An arginine sits in a loop on the surface of thioredoxin from Roseimicrobium, offering a positive charge at its tip and a greasy stem to pack against. Nearby, a tyrosine, a proline and several leucines form a largely nonpolar patch. Our binder is a 76-residue helical miniprotein.

Target sequence: MITITDANFEAEVSDSSLPVIVDVWGDHCGSCRAMEPVLKQIATEREGQLKLCKLNLYDAPATGLRFNIRALPTFLFFKEGELVGRHSGTISKDGLLRVGGLL

Starting binder: GKEVSEEKFEEYLEEYGFLYFLLKKFAKLTSKRAKRLKRKAARLYKRMLRLMRRGASREEIDAAADAVLEVYKKLA

Structure prediction before any mutation:
């Protein structure tokens, strides 16, 4: 998974030719940790078909404000630089993919 | 009344921790405009905490969080 900051968000997410899932997480977040296996499974199953990125919210507050992040974890879905879906909280693998229109 | 458990409230604080982080981040701003906005953010943040304690719906808590975020955008 690719690490996103306020500095590289445009290059990694906005300019991506693949659909992008951005995992917005933070330290001291049990729910974020619980989603790790789900994201690893997606990364394996969808290699070459989508891009998985992680953004530590406390290291990227400007991006957090830009996307109105209220709570962790939050998953943002981008296609051709456009935000096309979002979800906050834990969710199943199929549920997450369905939110992003990837199932 | 019937408040959520301390464990559940701590889960909310963990999940919504970014809003507290921003409150602290902007605490150092001293202009007249910033002081007014900080007072508004603090009031709205406290309202959000009360909703969490009372077991309000996720929709109600998120609406309160949005109100806090809107003030932070004006401070940023």
């Amino acid at each position: 998974m690719i690490t996103i900051t306020d500095a590289n968000f445009e290059a990694e997410v906005s300019d991506s030719s693949l659909p992008v899932i951005v995992d917005v997480w933070g330290d001291h977040c049990g729910s974020c940790r619980a989603m790790e296996p789900v994201l690893k499974q997606i990364a394996t199953e969808r290699e070459g078909q989508l891009k998985l990125c992680k953004l530590n919210l406390y290291d990227a507050p400007a991006t957090g404000l830009r996307f109105n992040i209220r709570a962790l974890p939050t998953f943002l879905f981008f296609k051709e630089g456009e935000l096309v879906g979002r979800h906050s909280g834990t969710i199943s693998k199929d549920g997450l993919l369905r939110v992003g229109g990837l199932l | 009344g019937k408040e959520v458990s301390e464990e559940k409230f701590e889960e909310y604080l963990e999940e919504y921790g970014f809003l507290y982080f921003l409150l602290k981040k902007f605490a150092k701003l001293t202009s007249k405009r910033a002081k007014r906005l900080k007072r508004k953010a603090a009031r709205l943040y406290k309202r959000m905490l009360r909703l969490m304690r009372r077991g309000a719906s996720r929709e109600e808590i998120d609406a309160a969080a949005d109100a806090v975020l809107e003030v932070y955008k004006k401070l940023a």

Every structure and outcome here is a model's prediction, and none has been tested at the bench.

The binder's first helix runs past target H28, Y58 and P61, while its third faces target L65, N68 and the arginine, R70. All mutations are in the binder, and each candidate is made from the current lead, initially the starting design.

## Candidate 1: F21I

Binder F21, in the first helix, packs against target Y58. My guess from the prediction is that F21I weakens binding greatly. Isoleucine still reaches Y58, so the contacts don't explain the drop, and we keep the starting design.

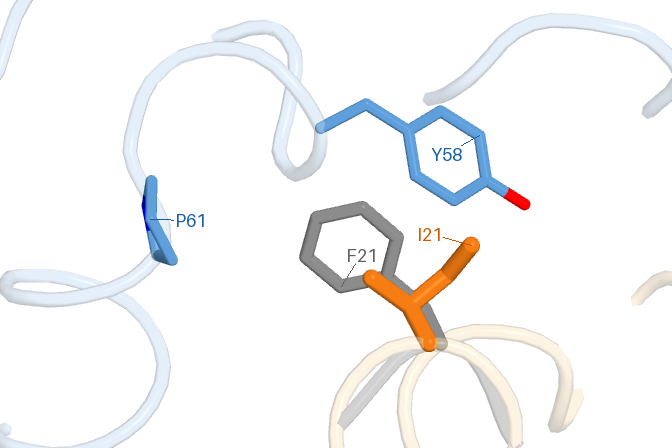
F21I beside target Y58 and P61, with the old side chain gray, the new one orange and target residues blue. Here and below, any dashes link polar atoms that lie close in one sampled model; the text follows the consensus of the predictions, so the two can differ.

## Candidate 2: L69E

Binder L69, in the third helix, rests on target N68 and R70. The modeled complex suggests that L69E loosens binding severely. The binder no longer has a reliable placement. Glutamate might seem a natural partner for arginine, but this spot probably needs nonpolar packing more than another charge.

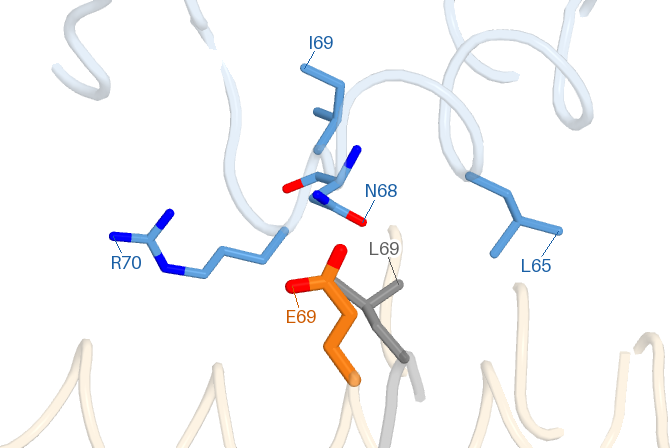
L69E with target L65, N68, I69 and R70.

## Candidate 3: F21Y+A65R

Binder F21 contacts target Y58, and binder A65 lies against target R70. Per the model, F21Y+A65R probably impairs recognition badly. Y21 touches target H28 and Y58, but the binder shifts, and its E15 loses a backbone hydrogen bond to target L72. The new R65 puts a positive charge beside target R70, so repulsion is plausible, though I can't separate the two mutations.

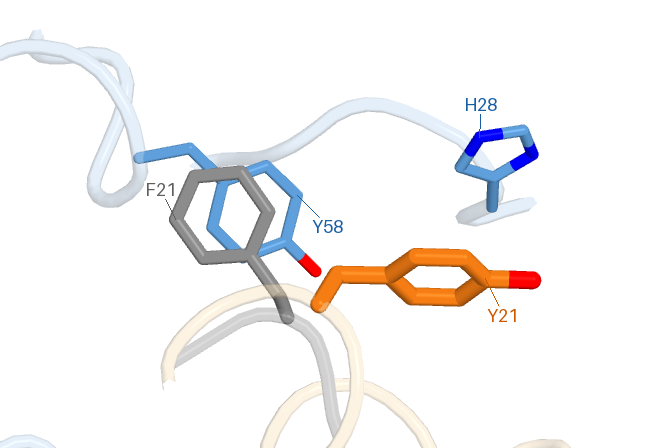
F21Y near target H28 and Y58, with the old binder laid onto the new pose.

## Candidate 4: L19V+A65L

Consider L19V+A65L, where binder L19 only grazes target R70 and binder A65 packs against it. This pair is predicted to worsen binding sharply. The model finds no convincing pose. Leucine may crowd R70, and β-branched valine suits a helix poorly, so either could be responsible.

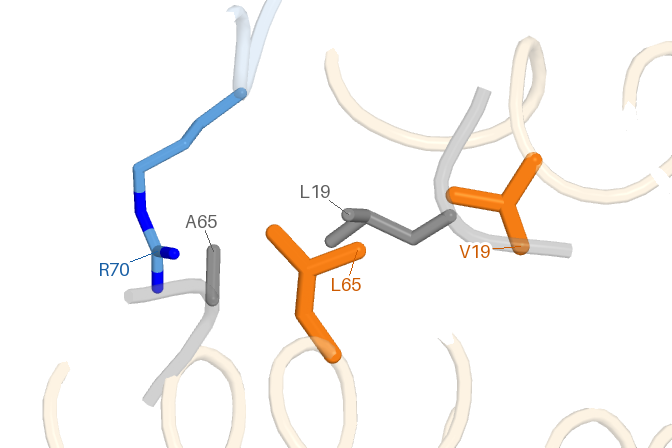
L19V+A65L around target R70.

## Candidate 5: G17F+F21I

Binder G17 just brushes target Y58, which binder F21 packs against. My guess, going by the model, is that G17F+F21I weakens binding a great deal. Both new side chains touch Y58, but the backbone hydrogen bond between binder F18 and that tyrosine disappears. F21I already fares poorly alone on this background, so I can't blame the added ring.

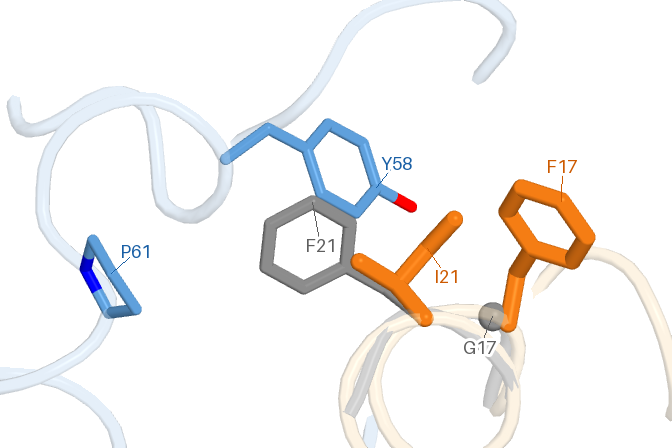
G17F+F21I with target Y58 and P61.

## Candidate 6: L19A

Binder L19 makes only glancing contact with target R70. The modeled complex suggests that L19A tightens binding, and this becomes the current lead. Alanine has no persistent target contact, but binder F18 and L69 both gain target L65, while L69 leaves R70. I suspect the smaller, helix-friendly residue lets its neighbors settle onto the nonpolar patch.

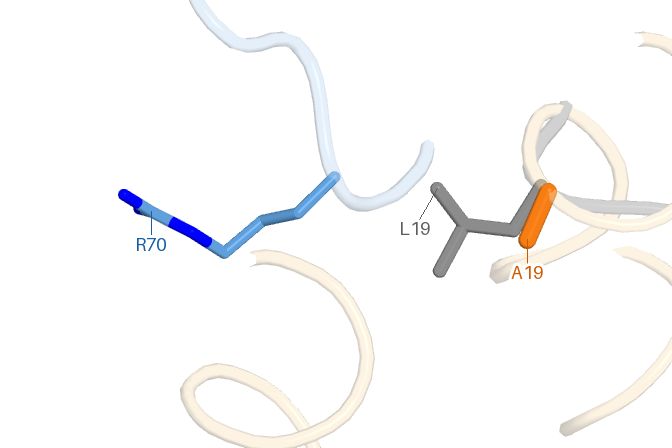
L19A near target R70.

## Candidate 7: F21R

In the current lead, binder F21 touches target Y58 and P61. Per the model, F21R probably does serious harm to recognition. Arginine keeps only Y58, binder F18 loses target P61 and L65, and binder L22 also loses L65. A charged group seems to disturb this nonpolar cluster.

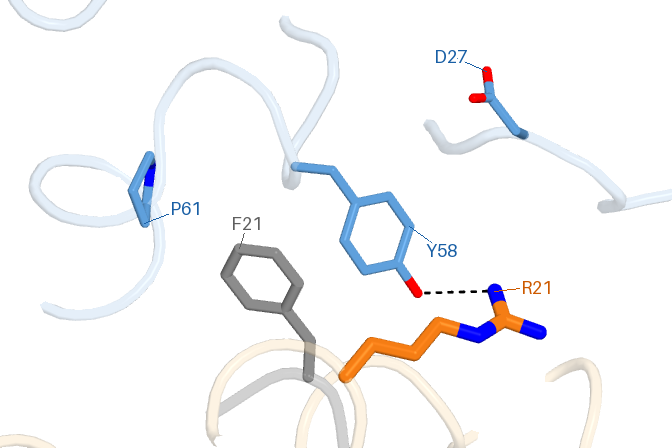
F21R with target D27, Y58 and P61.

## Candidate 8: F21V+L22F

Consider F21V+L22F, which replaces the binder's ring on target Y58 and P61 and its leucine on target L65. In the prediction, it worsens binding. V21 contacts target L57 and Y58, and F22 spans target L57, P61 and L65. However, binder Y16 loses target R70 and A71, and binder F18 trades target L57 for R70. Wider reach at these two positions need not mean a better overall fit.

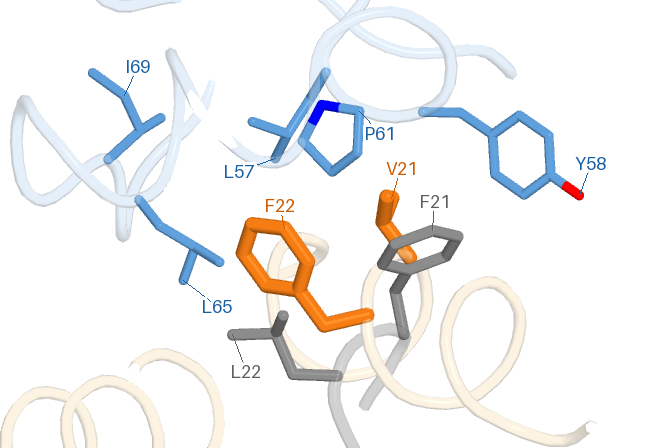
F21V+L22F with target L57, Y58, P61 and L65.

## Candidate 9: F21I+T30S

Binder F21 lies on target Y58 and P61, while binder T30, in a loop, has no lasting target contact. My guess from the model is that F21I+T30S strengthens binding, making it the current lead.

I21 packs against target L57 and Y58, and S30 makes no regular contact. Binder K25 now lies along Y58 and hydrogen bonds to its backbone, which may be the benefit. Binder F18 moves from target L57 to R70, and binder Y16 loses target R70 and A71. Since F21I fares badly in the starting design, its value seems to depend on L19A, T30S or both.

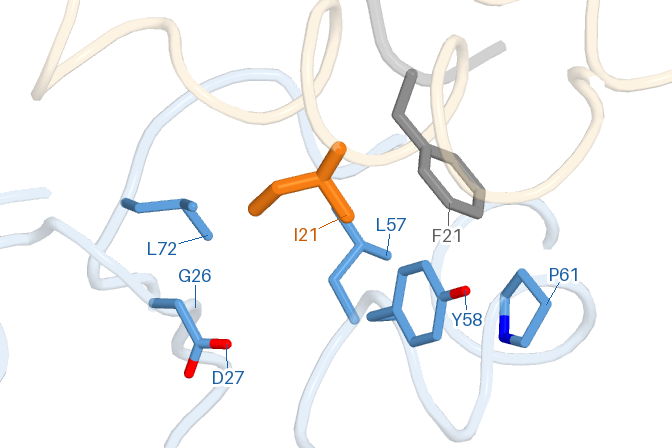
F21I with target residues including L57, Y58 and P61.

## Candidate 10: K73E

Binder K73 packs on target L65 and hydrogen bonds to target N68. The modeled complex suggests that K73E loosens binding drastically. No trustworthy pose emerges. Lysine offers a long aliphatic stem and a hydrogen bond donor, and the shorter, acidic glutamate probably replaces neither.

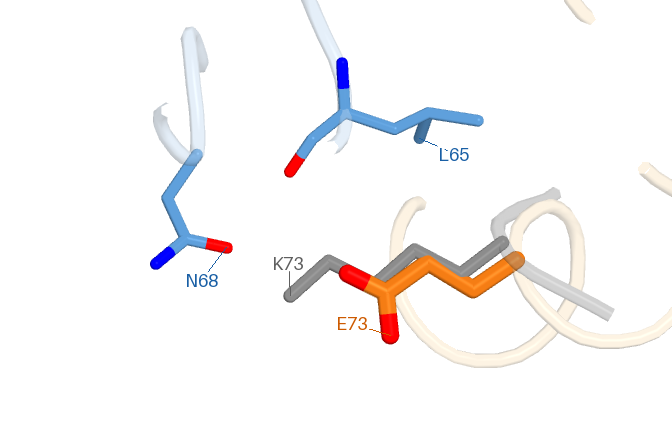
K73E with target L65 and N68.

## Candidate 11: K8E+I21Y

Binder K8 has no stable target contact, and binder I21 sits on target L57 and Y58. Per the model, K8E+I21Y probably impairs recognition. E8 also stays off the target, while Y21 touches target Y58 and P61. Binder Y16 and F18 regain their earlier partners, but binder K25 loses its hold on Y58. The ring may undo that arrangement, although the charge reversal could also contribute.

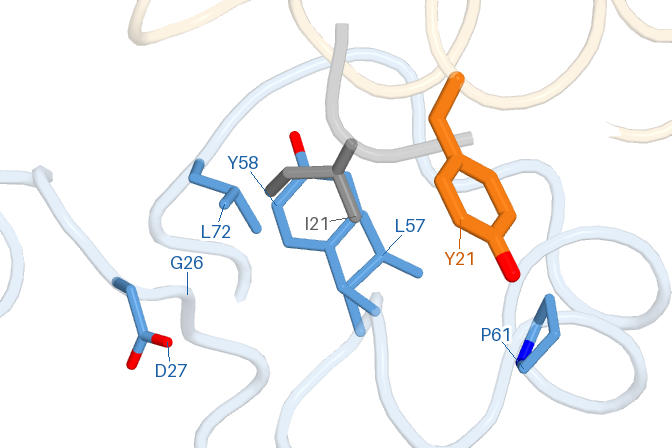
I21Y with target residues including L57, Y58 and P61.

## Candidate 12: F18W

Consider F18W, which enlarges the binder ring now resting on target R70. It is predicted to worsen binding substantially. Tryptophan contacts target L57 and L72 instead, and binder I21 loses L57. The larger ring appears to leave the arginine and take its neighbor's place.

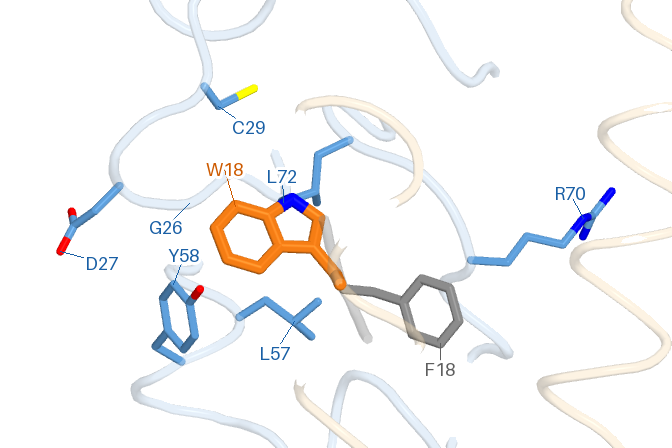
F18W with target residues including L57, R70 and L72.

## Candidate 13: L22D+K25R

Binder L22 packs on target L65, and binder K25 touches target Y58 and P61 and bonds to the Y58 backbone. My guess from the computation is that L22D+K25R weakens binding severely. The model cannot place the binder with confidence. Aspartate against a leucine is my main suspect, but K25R is not tested alone.

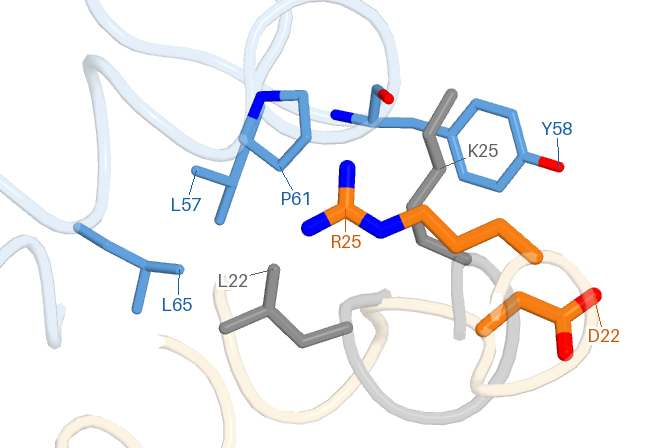
L22D+K25R with target L57, Y58, P61 and L65, the variant laid onto the earlier design's pose.

## Candidate 14: V68A+Y72F

Binder V68 has no consistent target contact, while binder Y72 packs against target L65. The modeled complex suggests that V68A+Y72F tightens binding, so it becomes the current lead. A68 stays off the target and F72 keeps L65. Binder L22 adds target L57 and P61, while binder F26 loses P61 and binder L69 loses target I69. Dropping a hydroxyl may suit this greasy patch, or alanine may help the helices settle; the pair doesn't tell us which.

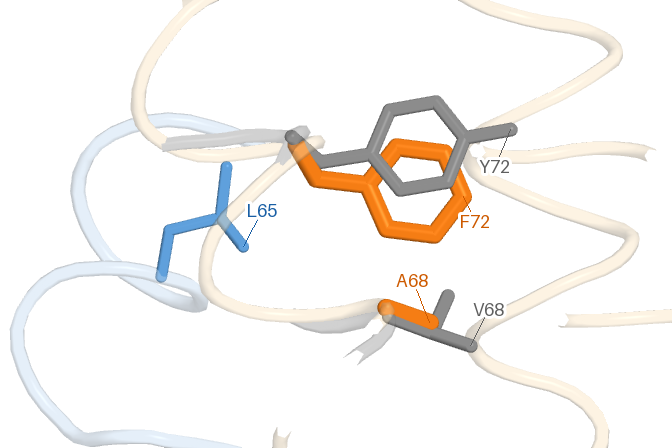
V68A+Y72F near target L65.

## Candidate 15: Y16L

Binder Y16 now only skims target R70. Per the model, Y16L probably impairs recognition heavily. The binder adopts a different pose, with L16 grazing target L83. Losing so faint a contact hardly explains this; perhaps the ring supports the binder's own shape or orientation.

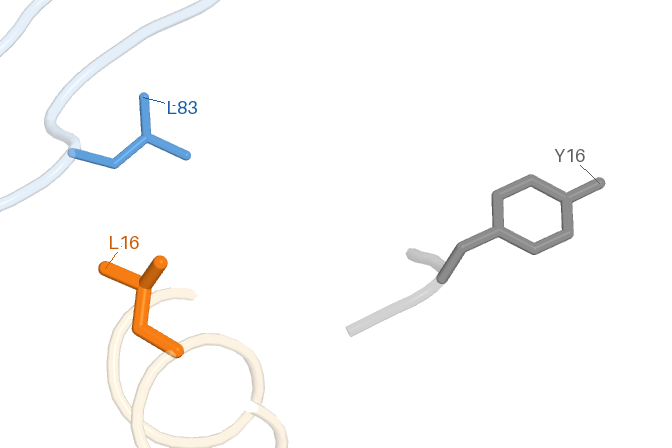
Y16L near target L83, with the old binder laid onto the new pose.

## Candidate 16: D62A+A76I

Consider D62A+A76I: binder D62 packs on target R70 and forms a salt bridge with it, while the terminal binder A76 scarcely reaches target L65. The pair is predicted to worsen binding greatly. The new alanine barely meets R70, and I76 packs against target A62 and L65. I infer that the added packing cannot repay the lost salt bridge, though neither mutation is isolated.

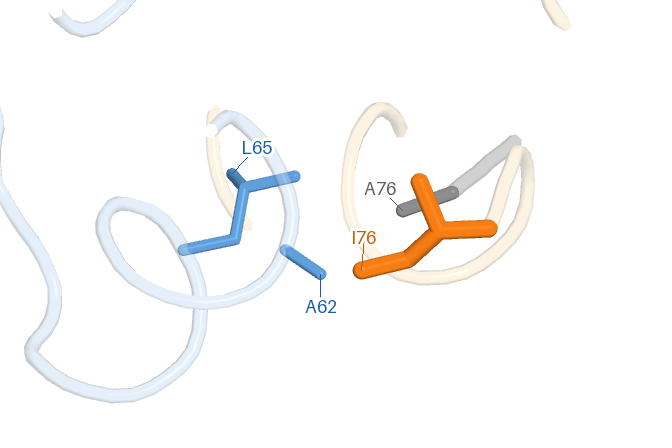
A76I with target A62 and L65.

## What the target wants

The best design overall is candidate 14, carrying L19A+F21I+T30S+V68A+Y72F. It has a confidently modeled interface and is predicted to bind far better than the start.

Final binder: GKEVSEEKFEEYLEEYGFAYILLKKFAKLSSKRAKRLKRKAARLYKRMLRLMRRGASREEIDAAADAALEVFKKLA

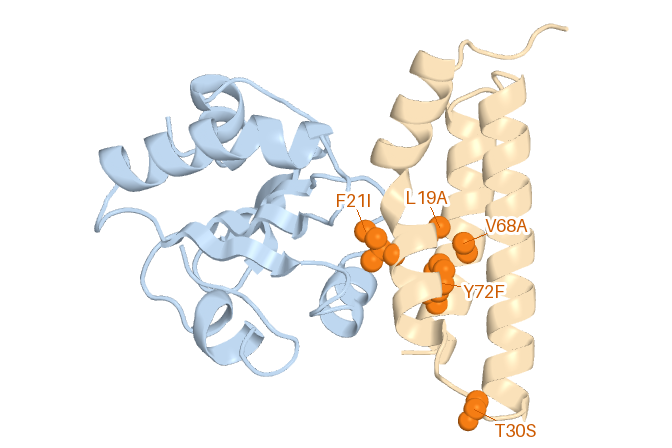
The whole final complex, with the target pale blue, the binder pale orange and side chains that differ from the start as orange spheres.

Around target R70, the predictions favor salt bridges from binder D62 and D66, with packing from F18, a small A65 and a nonpolar L69. Over target L57, Y58, P61 and L65, they favor hydrophobic side chains, namely binder I21, L22 and F72, though the choice at 21 depends on the rest of the binder.

The favored design also has polar anchors along the edges. Binder K25 bonds to the backbone of target Y58, and binder K73 to target N68. Binder E14 bonds to the backbone of target G30, and binder E15 pairs backbone to backbone with target L72.

The models prefer alanine to leucine at binder position 19 and keep tyrosine at 16, although neither packs firmly on the target. They argue against arginine at 21, glutamate at 69 or 73, and tryptophan at 18. On the weaker evidence of paired mutations, they also discourage an acid at 22, bulk or positive charge at 65, and removing the acid at 62.